Designing a minibinder against a cysteine hydrolase

The target is a cysteine hydrolase from the Terrabacteria group.

Target sequence: MKESVQNLKELKELLVVVDMVNGFVKKGSLADPYIEHIVPEQIRLIEEFLKAKQGVLFIKDAHTKDSKEFDSFPPHCIKGTEEAELVDELKPYEQVAMSIEKNSTSAIFATGFMELIRRMENLKKVVTVGCEADICVPNLAIPLQNYFNEVNRDTQVIVPLNAIETFDGPGHDRKEYFEIGTKMMAGSGVQLVKKYTIEKESGKHE

Starting binder: QRLREDDEEEAREEAEEIAAYYRELYAEFAADEEFSSWVTFRGPPDPEFIARFAEFLRRERDDDDDDDDDDG

Predicted starting complex, target first:
Amino acid sequence: MKESVQNLKELKELLVVVDMVNGFVKKGSLADPYIEHIVPEQIRLIEEFLKAKQGVLFIKDAHTKDSKEFDSFPPHCIKGTEEAELVDELKPYEQVAMSIEKNSTSAIFATGFMELIRRMENLKKVVTVGCEADICVPNLAIPLQNYFNEVNRDTQVIVPLNAIETFDGPGHDRKEYFEIGTKMMAGSGVQLVKKYTIEKESGKHE
Amino acid sequence: QRLREDDEEEAREEAEEIAAYYRELYAEFAADEEFSSWVTFRGPPDPEFIARFAEFLRRERDDDDDDDDDDG
């Protein structure tokens, strides 16, 4: 009997879409509808990754009612509620993608995330998009690049600036904190690009 | 007219082949009870998704052909 040959080792690139859930974008105490402007680019990326048969992963903030995080943030994105669901524009893509729920601002600690990354032994690029550009995006991108460096894997985390965004609110200026988040990522070895285009299959086949 | 129908059929077949690839990929690791308890997959995709994705693939083929036909 043949072993299963369709496994995560086949994937060379992974697109990670962070926290594009209703509670941050459409409705809720933390929602900022301005973030919607990055959704069309995220869809373009998702469809390119699907065409290339590469990985797509949605990270969804999905808290328990007693989440420790609520000591620092208003209650939001409670698991099982509308706030914890992907925005409608992205929701259909769950039918062809992986999803992982998290109970904190860092997907690194979400159960299953690092095991997924370890199983993807041939990853060359991890493209990270989503919101918030100064919180959950860098809280994934920075430690993930450090993981690849620590274990000497030849994998680069890439963040396309046209597919991330952060919110505007009291004590939190969007432009200022976008700049803070992107500077922290760049200074930590994460590659920033203006726009990402997935590498097509080998030119030998044309 | 016939050529357009061929393009639509090829794009639909490609969309279904890609969807089948992901279905098989995720079904394989769903047998790993520990892993599948952490990572969810809601496939298979419905026909409306397949039709939309096929249209994306068809447009990508036209863009590639337009680049080749634009031999200025």

All structures and binding changes described here are computational predictions, not experimental observations.

1. Q: In the binder's first helix, L25 rests against target N7 and L11. What does L25Y do?

A: The variant is predicted to bind far worse than the starting design. Tyrosine touches target N7 and L8 but leaves L11, and binder E17 loses its salt bridge to target K53. The ring may be too bulky here.

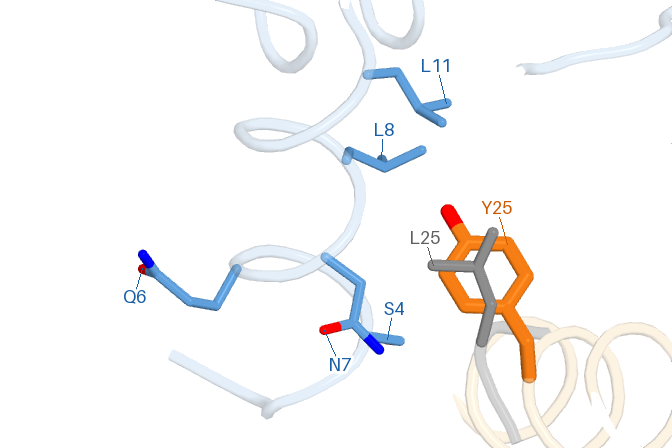
L25Y near target N7, L8 and L11, with the old side chain gray, the new one orange and target residues blue. These views use one predicted model apiece and draw its polar contacts as dashes; the description keeps to bonds found in a majority of the models.

2. Q: Binder loop residue F35 touches target E115, L116 and R119. In the second helix, F49 covers target P92, Y93 and V96, and F53 meets target E47 and L50. How does F35Y + F49S + F53L fare?

A: It is a much poorer predicted binder. Y35 trades target R119 for G112, S49 reaches only Q95, with a hydrogen bond, and L53 just grazes L50. Lost hydrophobic packing is a likely cause, though the changes cannot be separated.

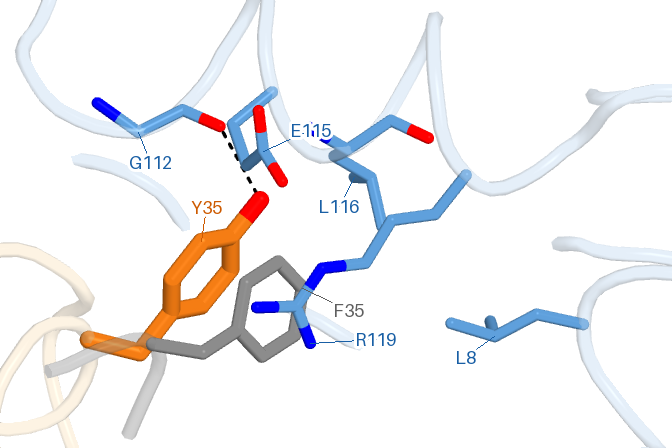
F35Y beside target G112, E115, L116 and R119.

3. Q: What happens with F49V alone, at the binder ring covering target P92, Y93 and V96?

A: Predicted binding is far worse. Valine keeps only P92, so it is probably too short to span this patch.

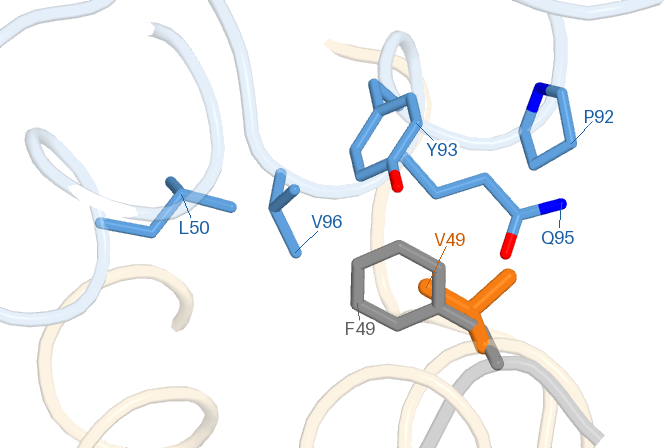
F49V with target P92, Y93, Q95 and V96.

4. Q: Binder Y22, in the first helix, lies against target L50, K53 and Q54 and hydrogen-bonds to the backbone of target F49 and Q54. What follows from Y22F?

A: This is a better predicted binder and becomes the best design so far. The hydrogen bonds go, but the ring keeps its neighbours and adds target V96. Binder I18 now meets target L50, and binder R23 bonds to the backbone of target Q95. The hydroxyl's bonds may not have repaid the cost of removing it from water.

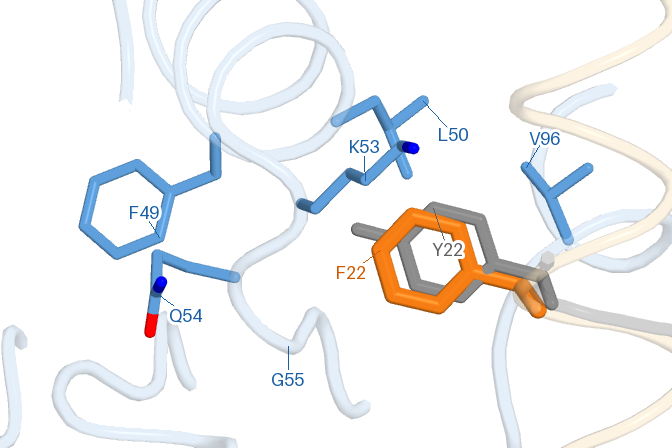
Y22F among target L50, K53, Q54 and V96.

5. Q: Binder E28 brushes target S4 and N7. In the second helix, L57 and E60 both touch target K51, E60 through a salt bridge. What is the effect of E28N + L57N + E60D?

A: The variant is predicted to bind much worse than the best design so far. N28 gains a backbone hydrogen bond to target S4, and D60 keeps the salt bridge. However, N57 hardly reaches target K51, and binder F56 and D64 lose it. Looser packing around this lysine may be responsible.

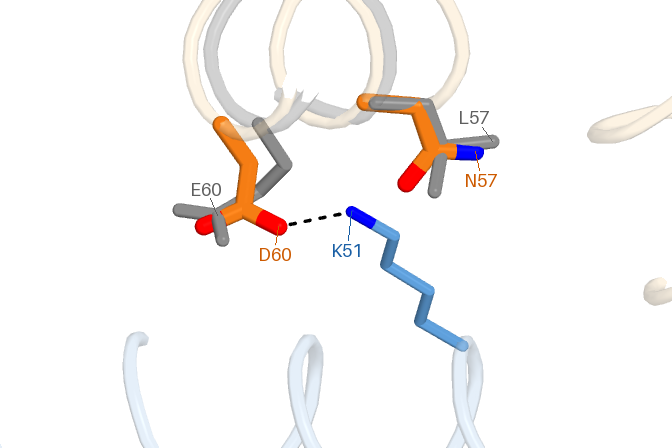
L57N and E60D beside target K51.

6. Q: Binder A27, in the first helix, has no lasting contact with the target. Does A27E matter?

A: It gives a poorer predicted binder. Glutamate makes no lasting contact either, but the binder shifts, and its I18 and R23 lose their contacts with target L50 and Q95. The contacts do not reveal why it moves.

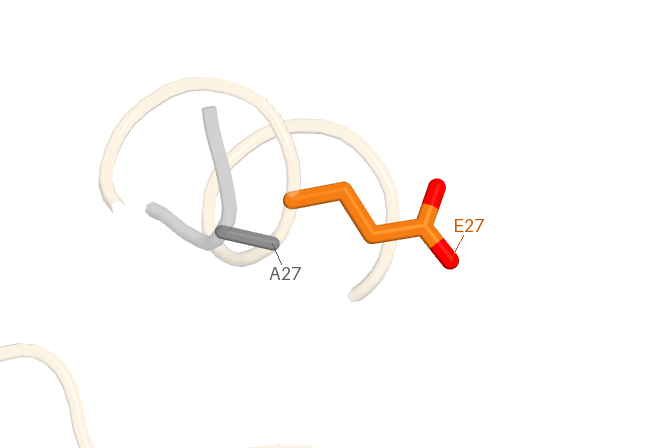
A27E, with no target residue close enough to be drawn.

7. Q: Binder E14 grazes target K51, F29 in the first helix meets target L8, M98, L116 and R119, and F49 covers target P92, Y93, Q95 and V96. What about E14V + F29Y + F49L?

A: The combination is predicted to bind worse. V14 has no stable contact, while L49 keeps the same partners. Y29 holds target L8 and M98 but loses L116 and R119, a plausible though unisolated cause.

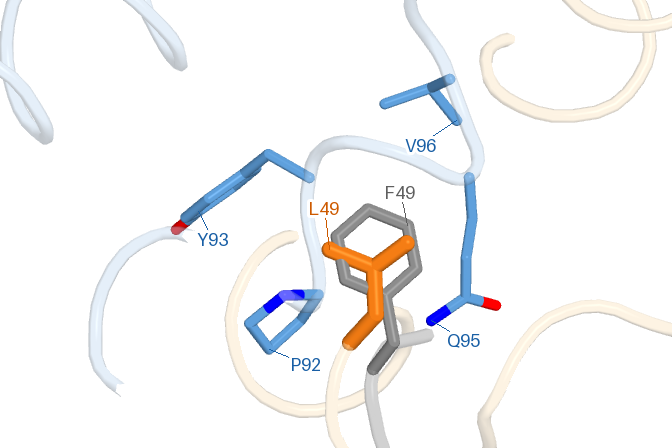
F49L against target P92, Y93, Q95 and V96.

8. Q: Binder L25 touches target N7, L8 and L11. In the second helix, F56 lies on target E47, E48 and K51, and E60 pairs with that lysine. Where does L25K + F56L + E60S lead?

A: The result is a far poorer predicted binder. K25 gains a salt bridge to target E10 and a hydrogen bond to the N7 backbone, but leaves L8. L56 retains only target E47, and S60 replaces the K51 salt bridge with a hydrogen bond. The new polar contacts apparently cannot offset the losses.

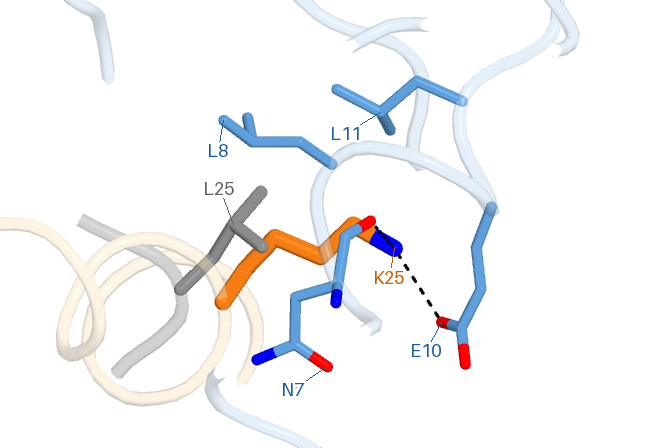
L25K near target N7, L8, E10 and L11.

9. Q: Binder loop residue D46 hydrogen-bonds through its backbone to target Q95. What does D46E do?

A: Predicted binding is about the same, and the change is not kept. Glutamate preserves the bond and adds some packing on Q95. A backbone bond probably depends little on which acidic side chain is present.

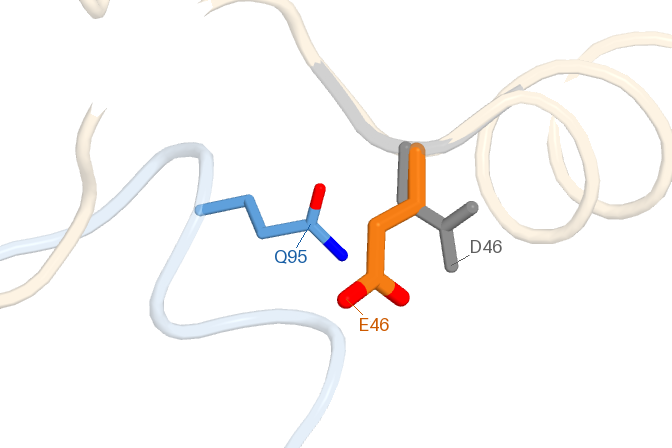
D46E beside target Q95.

10. Q: In the binder's first helix, I18 touches target L50 and R23 bonds to the backbone of target Q95, while loop residue D46 also bonds to Q95. How does I18L + R23E + D46E compare?

A: It is predicted to bind worse. L18 meets target K53 instead of L50, E23 loses its contact, and E46 keeps its bond. Since D46E alone made little difference, the cause probably lies with one or both of the other changes.

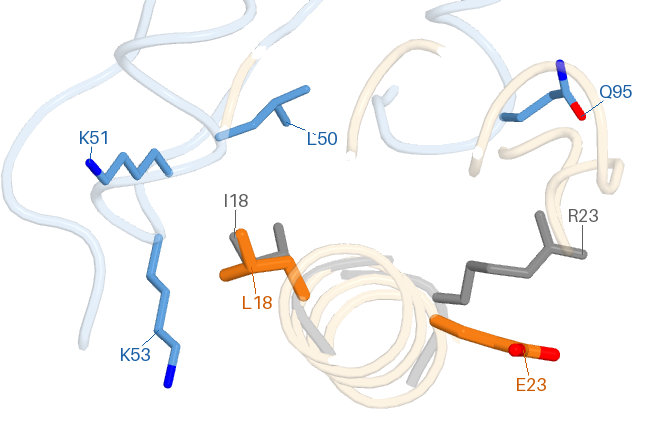
I18L and R23E with target L50, K51, K53 and Q95.

11. Q: Binder F56 spans target E47, E48 and K51. What comes of F56M?

A: Methionine makes a poorer predicted binder. Like leucine earlier, it touches only E47. A broad ring seems better suited to lying across the carbon stems of these charged side chains.

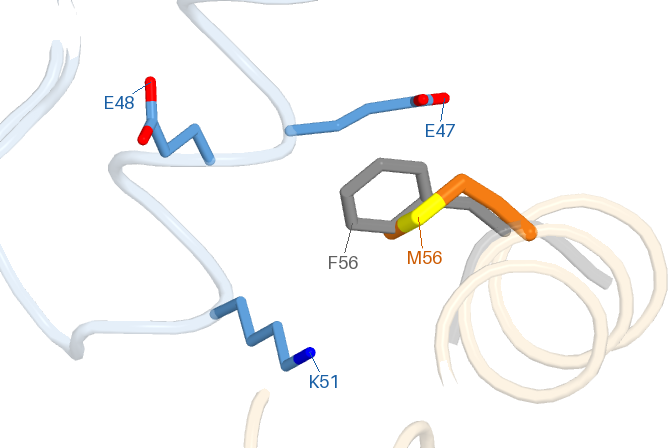
F56M with target E47, E48 and K51.

12. Q: In the binder's loop, W38 touches target M98, I100, G112 and L116 and makes a backbone bond with S99, while F41 touches target Q95. Binder F56 spans target E47, E48 and K51. What does W38Q + F41M + F56Y do?

A: It is predicted to bind better and, with Y22F retained, becomes the best design so far. Q38 touches target T111 and makes a backbone bond with E101, M41 rests on V96 and A97, and Y56 holds E47 and K51. Binder F29 gains target G112 and E115. Removing the tryptophan may let the loop and F29 settle more favorably, but no single change can be credited.

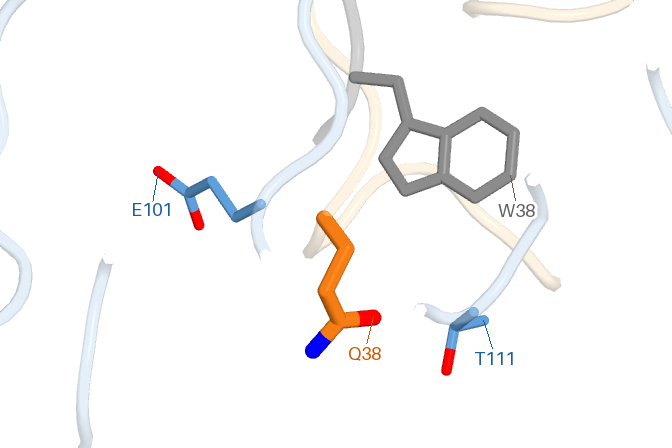
W38Q near target E101 and T111, with the old binder laid onto the new pose.

13. Q: Binder F35 now meets target T111, G112 and E115, F53 meets target E47 and L50, and Y56 meets target E47 and K51. What is the result of F35Q + F53M + Y56H?

A: This variant is a poorer predicted binder. Q35 has no lasting contact, M53 keeps only target L50, and H56 only E47. All three replacements reach fewer partners, which probably explains the decline.

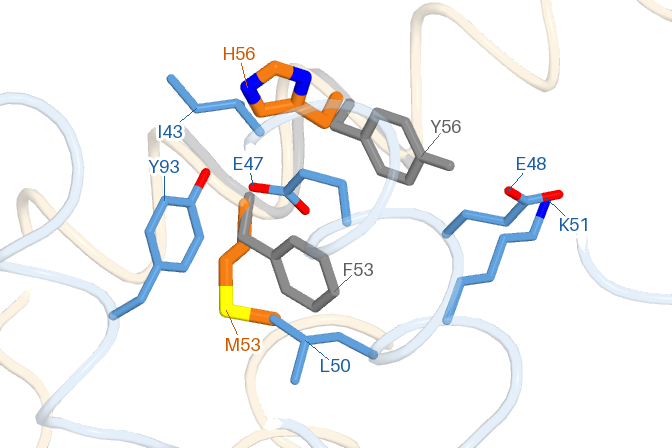
F53M and Y56H with target E47, E48, L50 and K51.

14. Q: Binder F22 sits among target L50, K53, Q54 and V96, F29 touches target M98, G112, E115, L116 and R119, and F53 meets target E47 and L50. How does F22Y + F29L + F53I fare?

A: It is predicted to bind far worse. Y22 keeps its neighbours and regains its hydrogen bonds to the target backbone. L29 touches only target L8 and M98, and I53 makes only glancing contacts. The two lost rings probably contribute, and trial 4 suggests that the restored hydroxyl does too.

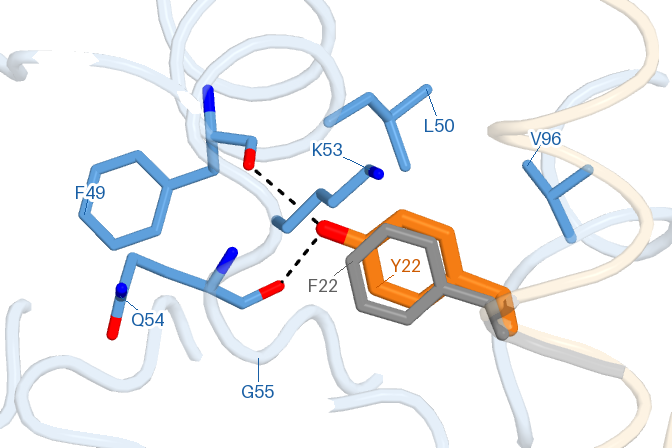
F22Y among target L50, K53, Q54 and V96.

15. Q: Binder loop residue G43 lightly brushes target Q95. What happens with G43V?

A: Predicted binding is worse. Valine makes no stable contact, and neighbouring binder R42 loses its packing on target K91 and its backbone bond with E94. The loop may need a backbone shape that glycine adopts more easily.

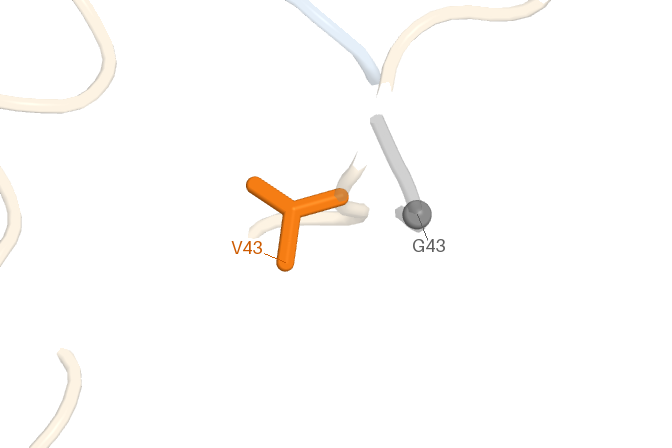
G43V, with no target residue close enough to be drawn.

The best design overall is the variant from trial 12. It carries Y22F + W38Q + F41M + F56Y and is predicted to bind better than the start.

Final binder: QRLREDDEEEAREEAEEIAAYFRELYAEFAADEEFSSQVTMRGPPDPEFIARFAEYLRRERDDDDDDDDDDG

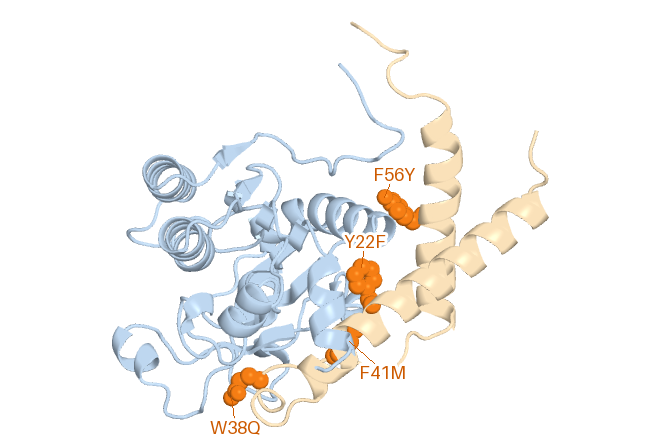
The final complex, with the target pale blue, the binder pale orange and side chains that differ from the start shown as orange spheres.

The predictions favor a binder that lays broad rings on this target. Single changes support phenylalanine at binder position 22, beside target L50 and V96, phenylalanine at 49, over target P92, Y93 and V96, and a large ring at 56, across target E47 and K51. Combined changes suggest, less firmly, keeping phenylalanine at binder 29, 35 and 53, along with I18, R23, L57 and E60. Leucine suits binder 25, against target N7, L8 and L11.

In the binder's loop, the predictions favor glycine at 43 and backbone bonds to target E94, S99 and E101, with Q38 and M41 supported only together with Y56. Either acidic residue serves at binder 46. They disfavor shrinking the rings at 49 and 56, trading hydrophobic packing for polar contacts, and placing tyrosine at 22 or 25 or glutamate at 27.